Q: The target is the SUKH-3 immunity protein of a Streptomyces toxin-antitoxin system.

Target sequence: MTTAEHLDTIDRLRAKEFPPEPVRTGGDSSGPGFHLVQLARTQDFWDDDGTGRIEAADQIGAEYGALAQAVTDRWGEPQVFGLGSLRDRGFDGEEIPQPWGEIGDSTDHVHLWRVGARWLVAYVAQWSGEDPYRLMAGVTVTDPP

Starting minibinder: PSEEEIEDLKYEIKMLRGRMKRYAAYDPEYQELDERLKKLRKENSEEAFKKLEKIYKSLEELQKEIRKARQ

A: Nothing here is measured in a lab; every structure and every effect comes from computational prediction.

Q: Does R22H+R70Y push the binder's affinity up or down?

A: Far down, in the prediction. Binder R22, on helix 1, lies against the target's R87 and pairs with D108, while R70, on helix 3, rests on target F91 and pairs with D92. Losing two positive charges beside acidic partners may be the cause, but the variant cannot be placed reliably. The starting design remains the baseline.

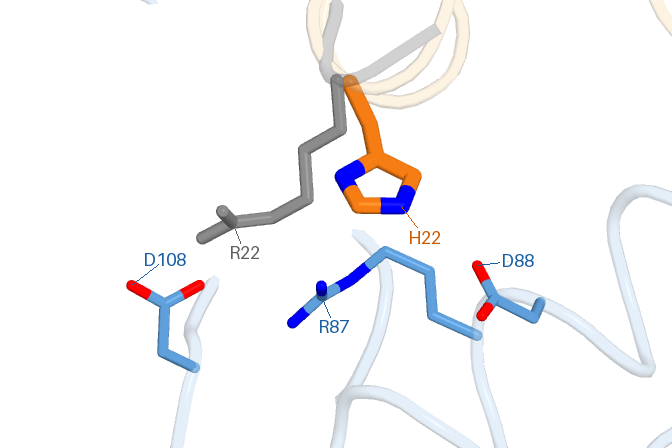
R22H, laid onto the earlier pose near target R87, D88 and D108, with the old side chain gray, the new one orange and target residues blue. The close-ups each come from a single predicted structure, whose polar contacts are dashed; the text counts only contacts that most of the models share.

Q: Is it true that K14P+R17L would leave binding unaffected?

A: No, predicted binding drops sharply. On helix 1, P14 only grazes the target's W127, which lysine lay against, and L17 gives up the salt bridge to target E130. Proline may also distort the helix.

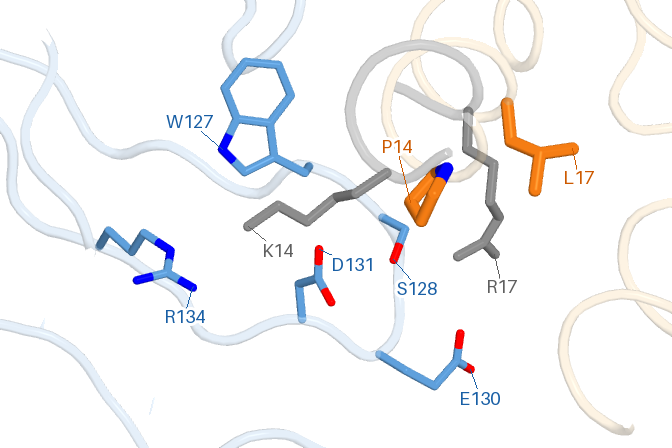
K14P+R17L near target W127, E130 and R134.

Q: Should K21N+Y23W go into affinity maturation?

A: It is optional; predicted binding hardly changes, so the baseline stays. N21 trades a hydrogen bond to the target's Q126 backbone for contact with S128. W23 loses tyrosine's hydrogen bonds but still covers target D88 and F91, and new salt bridges from binder R22 and K38 may compensate.

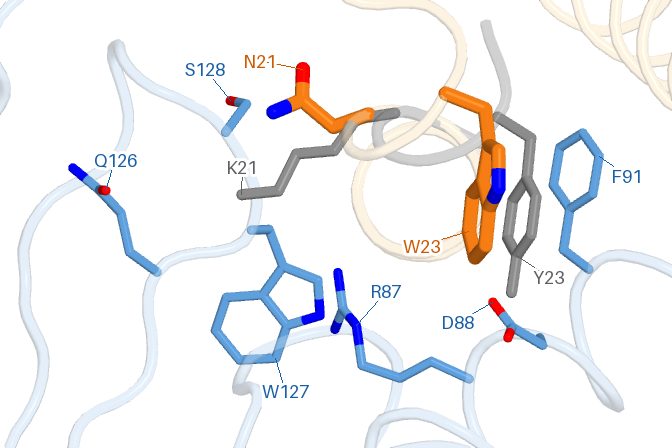
K21N+Y23W near target D88, F91, Q126 and S128.

Q: Following E12D+I66V, how does the binder compare with the baseline?

A: It is predicted to bind better, and becomes the baseline. E12, on helix 1, had no lasting partner, whereas D12 forms a salt bridge with the target's R24. On helix 3, valine sits against target F91 as isoleucine did. Binder Y11 and R17 also gain contact with target W127 and W46, respectively. Neither mutation can take the credit alone.

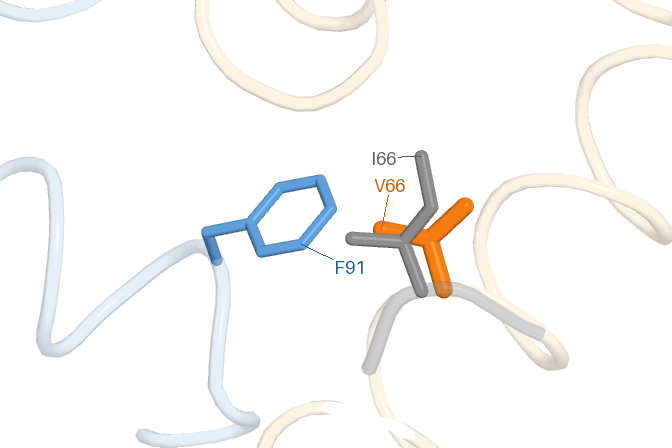
I66V beside target F91.

Q: Does K21E+Q71D make the binder stick better?

A: No, modelled binding stays roughly level, and neither is kept. E21 turns a salt bridge with the target's E130 into a meeting of like charges, but hydrogen-bonds to the G129 backbone. At the binder's tip, D71 loses glutamine's bond to the target's D92 backbone. Both lost contacts appear dispensable.

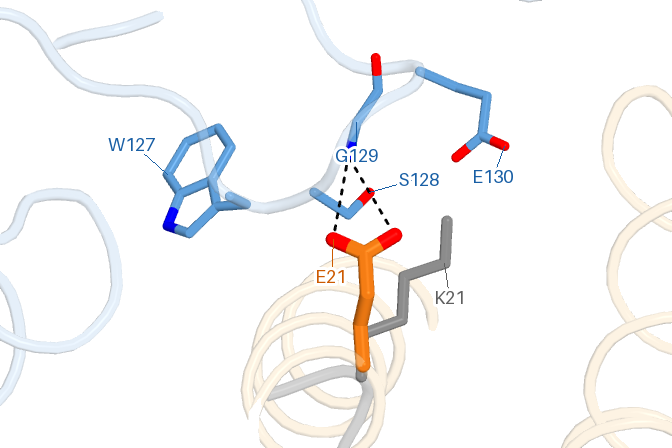
K21E near target S128, G129 and E130.

Q: Would swapping the baseline for E4Q+R17H improve our hit?

A: No, it is a predicted setback. Near the start of helix 1, Q4 merely brushes the target's R24, and E4 had no steady partner. R17 lay against target W46, hydrogen-bonded to S128 and paired with E130; histidine only skims S128. Being shorter and mostly uncharged, it probably cannot serve that acidic loop.

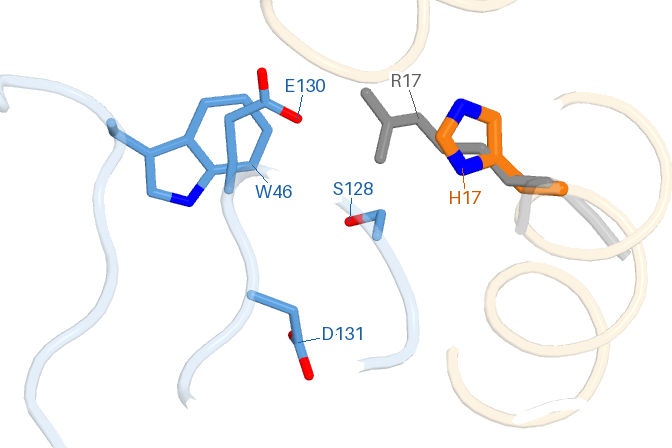
R17H near target W46, S128 and E130.

Q: Which way does Y11G+R19F move affinity?

A: Steeply down, by the prediction. Glycine removes a helix 1 ring that touched the target's R24 and W127 and hydrogen-bonded to E102. F19 gives up arginine's contact with target F91 and salt bridge to D105, meeting W127 instead. The binder adopts a different pose, suggesting that one or both original side chains help position it.

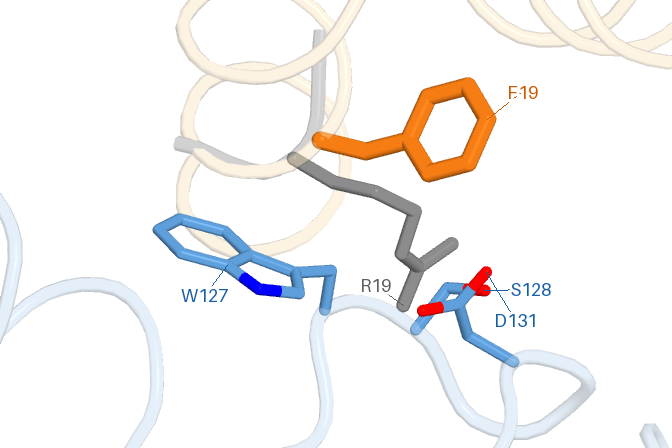
R19F near target W127, S128 and D131, with the old binder laid onto the new pose.

Q: Would R70K+Q71K leave binding unchanged?

A: No, binding is expected to drop. K70 preserves both the contact with the target's F91 and the salt bridge to D92. K71 loses the bond to D92's backbone, but so did D71 without apparent harm. The contacts do not clearly explain this loss.

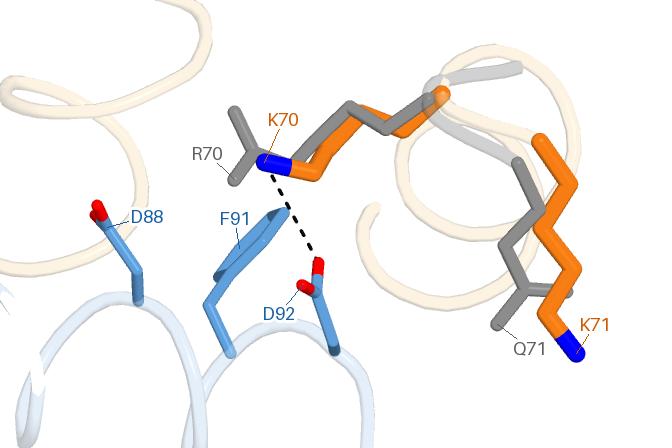
R70K+Q71K near target D88, F91 and D92.

Q: Does R22A+R67N belong in the maturation round?

A: No, it is predicted to undermine binding. In this baseline R22 lies against the target's R87 and pairs with D105; alanine scarcely reaches R87. On helix 3, N67 still touches target D92 but loses arginine's contact with G93 and hydrogen bond to the F91 backbone. Shortening either side chain could be responsible.

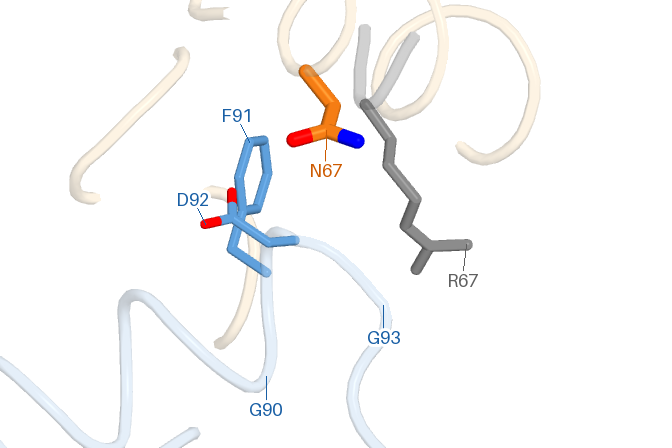
R67N near target F91, D92 and G93.

Q: How does D8N+K14E compare with the baseline?

A: It binds better in the prediction, and both mutations carry forward. On helix 1, N8 exchanges a salt bridge with the target's R24 for a hydrogen bond to the G26 backbone. E14 keeps lysine's contact with target W127 and adds a salt bridge to R134, which plausibly outweighs having acidic D131 nearby. Binder Y11 also gains contacts with target G27, W127 and R134.

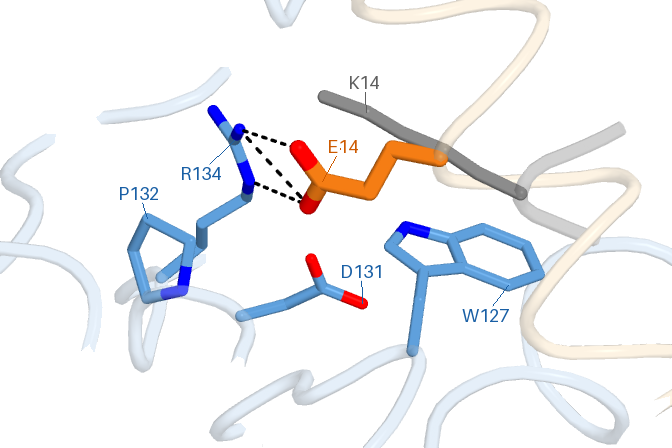
K14E near target W127, D131 and R134.

Q: Does M15W+R17K tighten binding?

A: No, predicted binding is much worse. On helix 1, W15 retains methionine's contacts with the target's R24, E102 and W127 and adds a hydrogen bond to D105. K17 keeps target W46 and E130 but loses S128 and D131, and binder E14 parts from target R134. The bulky ring may shift the helix, or lysine may be unable to replace arginine's branched, multi-partner tip.

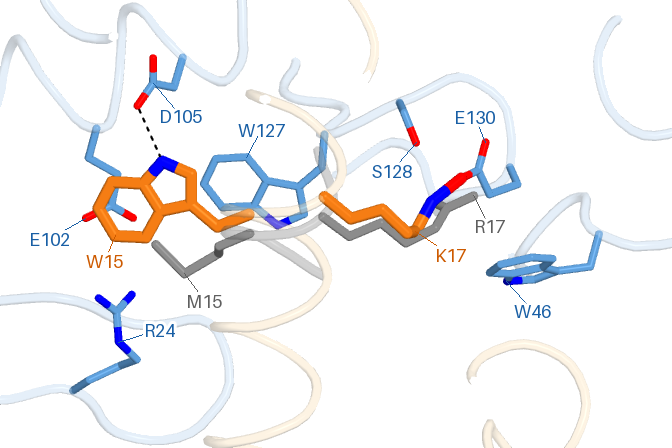
M15W+R17K near target R24, W46, D105, W127 and E130.

Q: Would G18N+R67S be an improvement on the baseline?

A: No, it is a large predicted setback. Binder G18 lightly touches the target's W127 and S128; asparagine presses against W127 and hydrogen-bonds to its backbone and that of D105. S67 retains arginine's contacts with target F91. However, binder N8 and Y11 lose their bonds to target G26 and W127, so a side chain at 18 may displace helix 1.

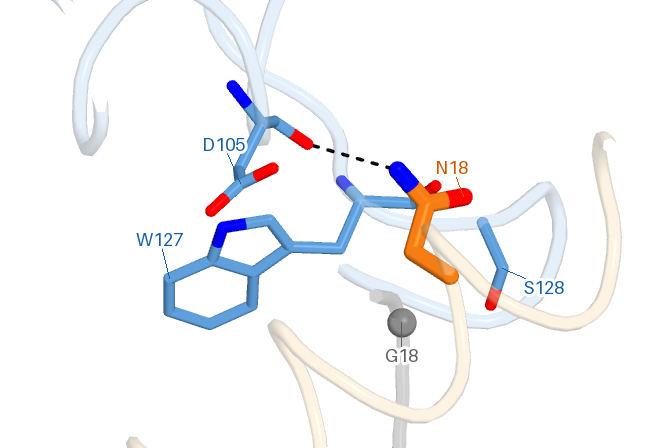
G18N near target D105, W127 and S128.

Q: Does R17Q+R67V raise or lower affinity?

A: It lowers predicted affinity greatly. Neutral Q17 holds none of arginine's target partners, W46, S128, E130 and D131. V67 still touches target F91 but loses the backbone hydrogen bond. Every replacement of R17 or R67 so far accompanies a loss, though always alongside another mutation.

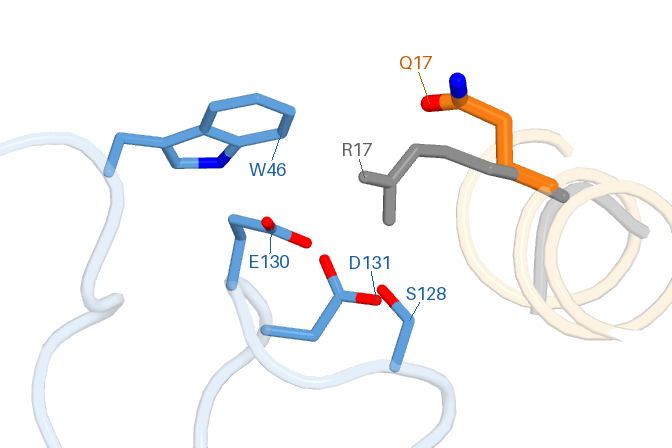
R17Q near target W46, S128, E130 and D131.

Q: Is binding indifferent to Y11M+D34S?

A: No, computed binding rises, making this the baseline. M11 lacks tyrosine's hydrogen bond but still nestles against the target's G26, W127 and R134, suggesting that nonpolar bulk matters more here than a ring. On helix 2, S34 has less contact with target W46 than aspartate had, while binder L37 now meets that tryptophan. Removing a negative charge near an acidic surface may also help.

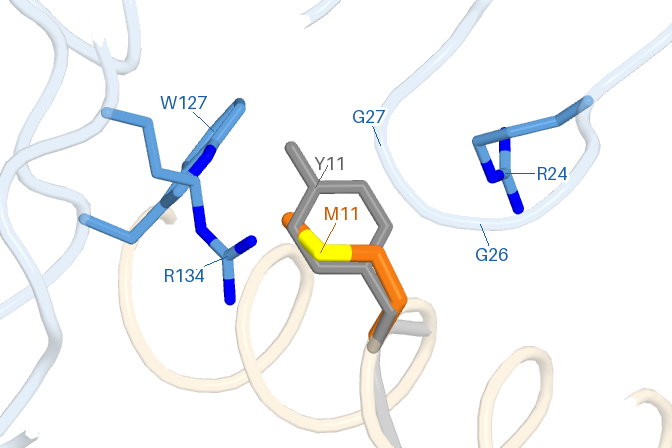
Y11M near target G26, W127 and R134.

Q: Should we carry E14D+Y23L into maturation?

A: No, it is predicted to weaken binding severely. The shorter D14 loses the salt bridge to the target's R134 while staying near negative D131. L23 touches target F91 but abandons D88. Since tryptophan was tolerated at 23, a broad aromatic side chain may be needed there.

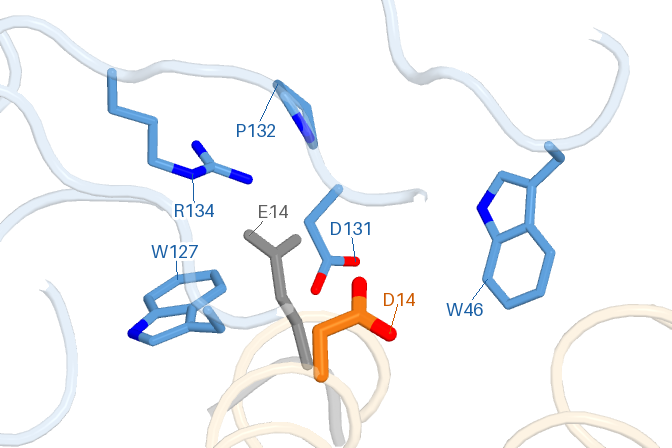
E14D near target W127, D131 and R134.

Q: Following S34A+R70N, where does the binder stand?

A: Below the baseline in predicted binding. A34 loses only a faint touch on the target's W46, whereas N70 gives up both target F91 and the salt bridge to D92. That looks the likelier cost, although binder R22 and Y23 also lose their bonds to target D88.

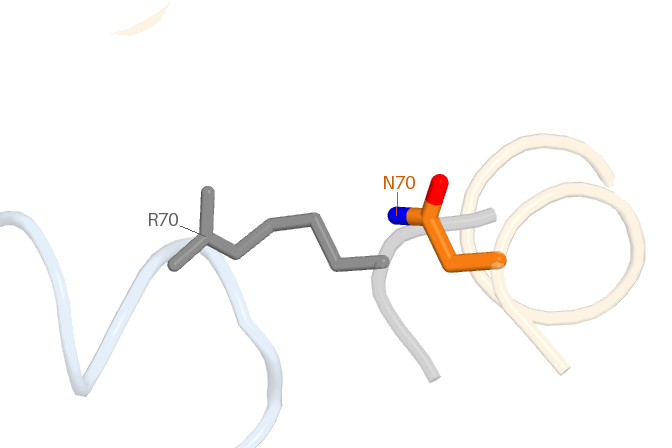
R70N, with the old binder laid onto the new pose and no target residue close enough to draw.

Q: Does D12E+K21L help the binder stick?

A: No, predicted binding stays about the same, so the baseline holds. E12 keeps the salt bridge to the target's R24, and L21 touches target S128 as lysine did. Either acid seems to serve at 12, and 21 again appears tolerant.

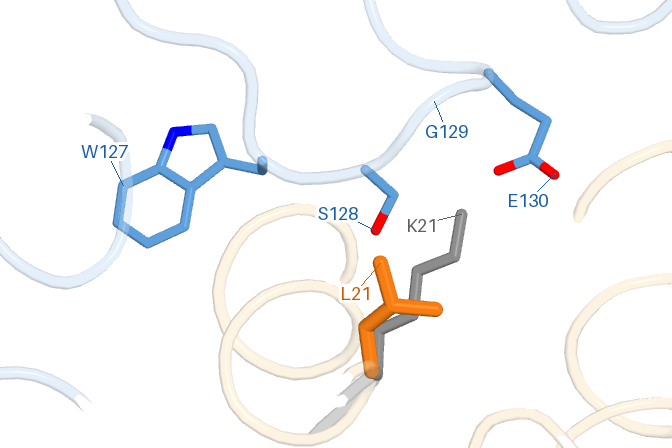
K21L near target S128, G129 and E130.

Q: Which design is best overall, and what does this target want?

A: The best carries D8N+Y11M+E12D+K14E+D34S+I66V. It is predicted to bind far better than the start, with a confidently modelled interface.

Final sequence: PSEEEIENLKMDIEMLRGRMKRYAAYDPEYQELSERLKKLRKENSEEAFKKLEKIYKSLEELQKEVRKARQ

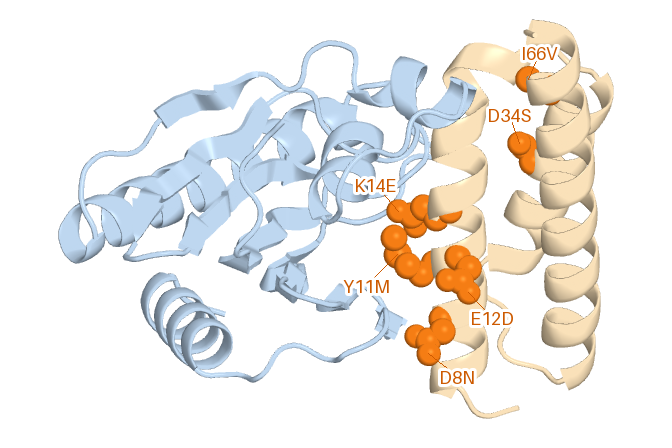
The final complex, with the target pale blue, the binder pale orange and side chains that differ from the start as orange spheres.

Q: What should a designer take from it?

A: Mutations came in pairs, so individual preferences are inferences. On helix 1, the predictions favor methionines at 11 and 15 against the target's W127, with glycine leaving room at 18. They favor asparagine at 8 for the target's G26 backbone, an acid at 12 for R24, and glutamate at 14, long enough to reach R134. Arginine suits 17, spanning target W46, E130 and D131, and 22, beside D88. Position 23 appears to need an aromatic ring over target D88 and F91, while 21 accepts varied chemistry.

On helix 2, binder L37, K38 and R41 surround the target's W46, and the basic pair meet nearby aspartates, though none of the three is varied. On helix 3, Q63, V66, R67 and R70 gather around target F91, with arginine favored at 67 for its backbone and at 70 for D92.

The predictions argue against replacing the interface arginines, putting proline or aspartate at 14, stripping the side chain from 11, and adding bulk at 15 or 18, even when that brings new hydrogen bonds.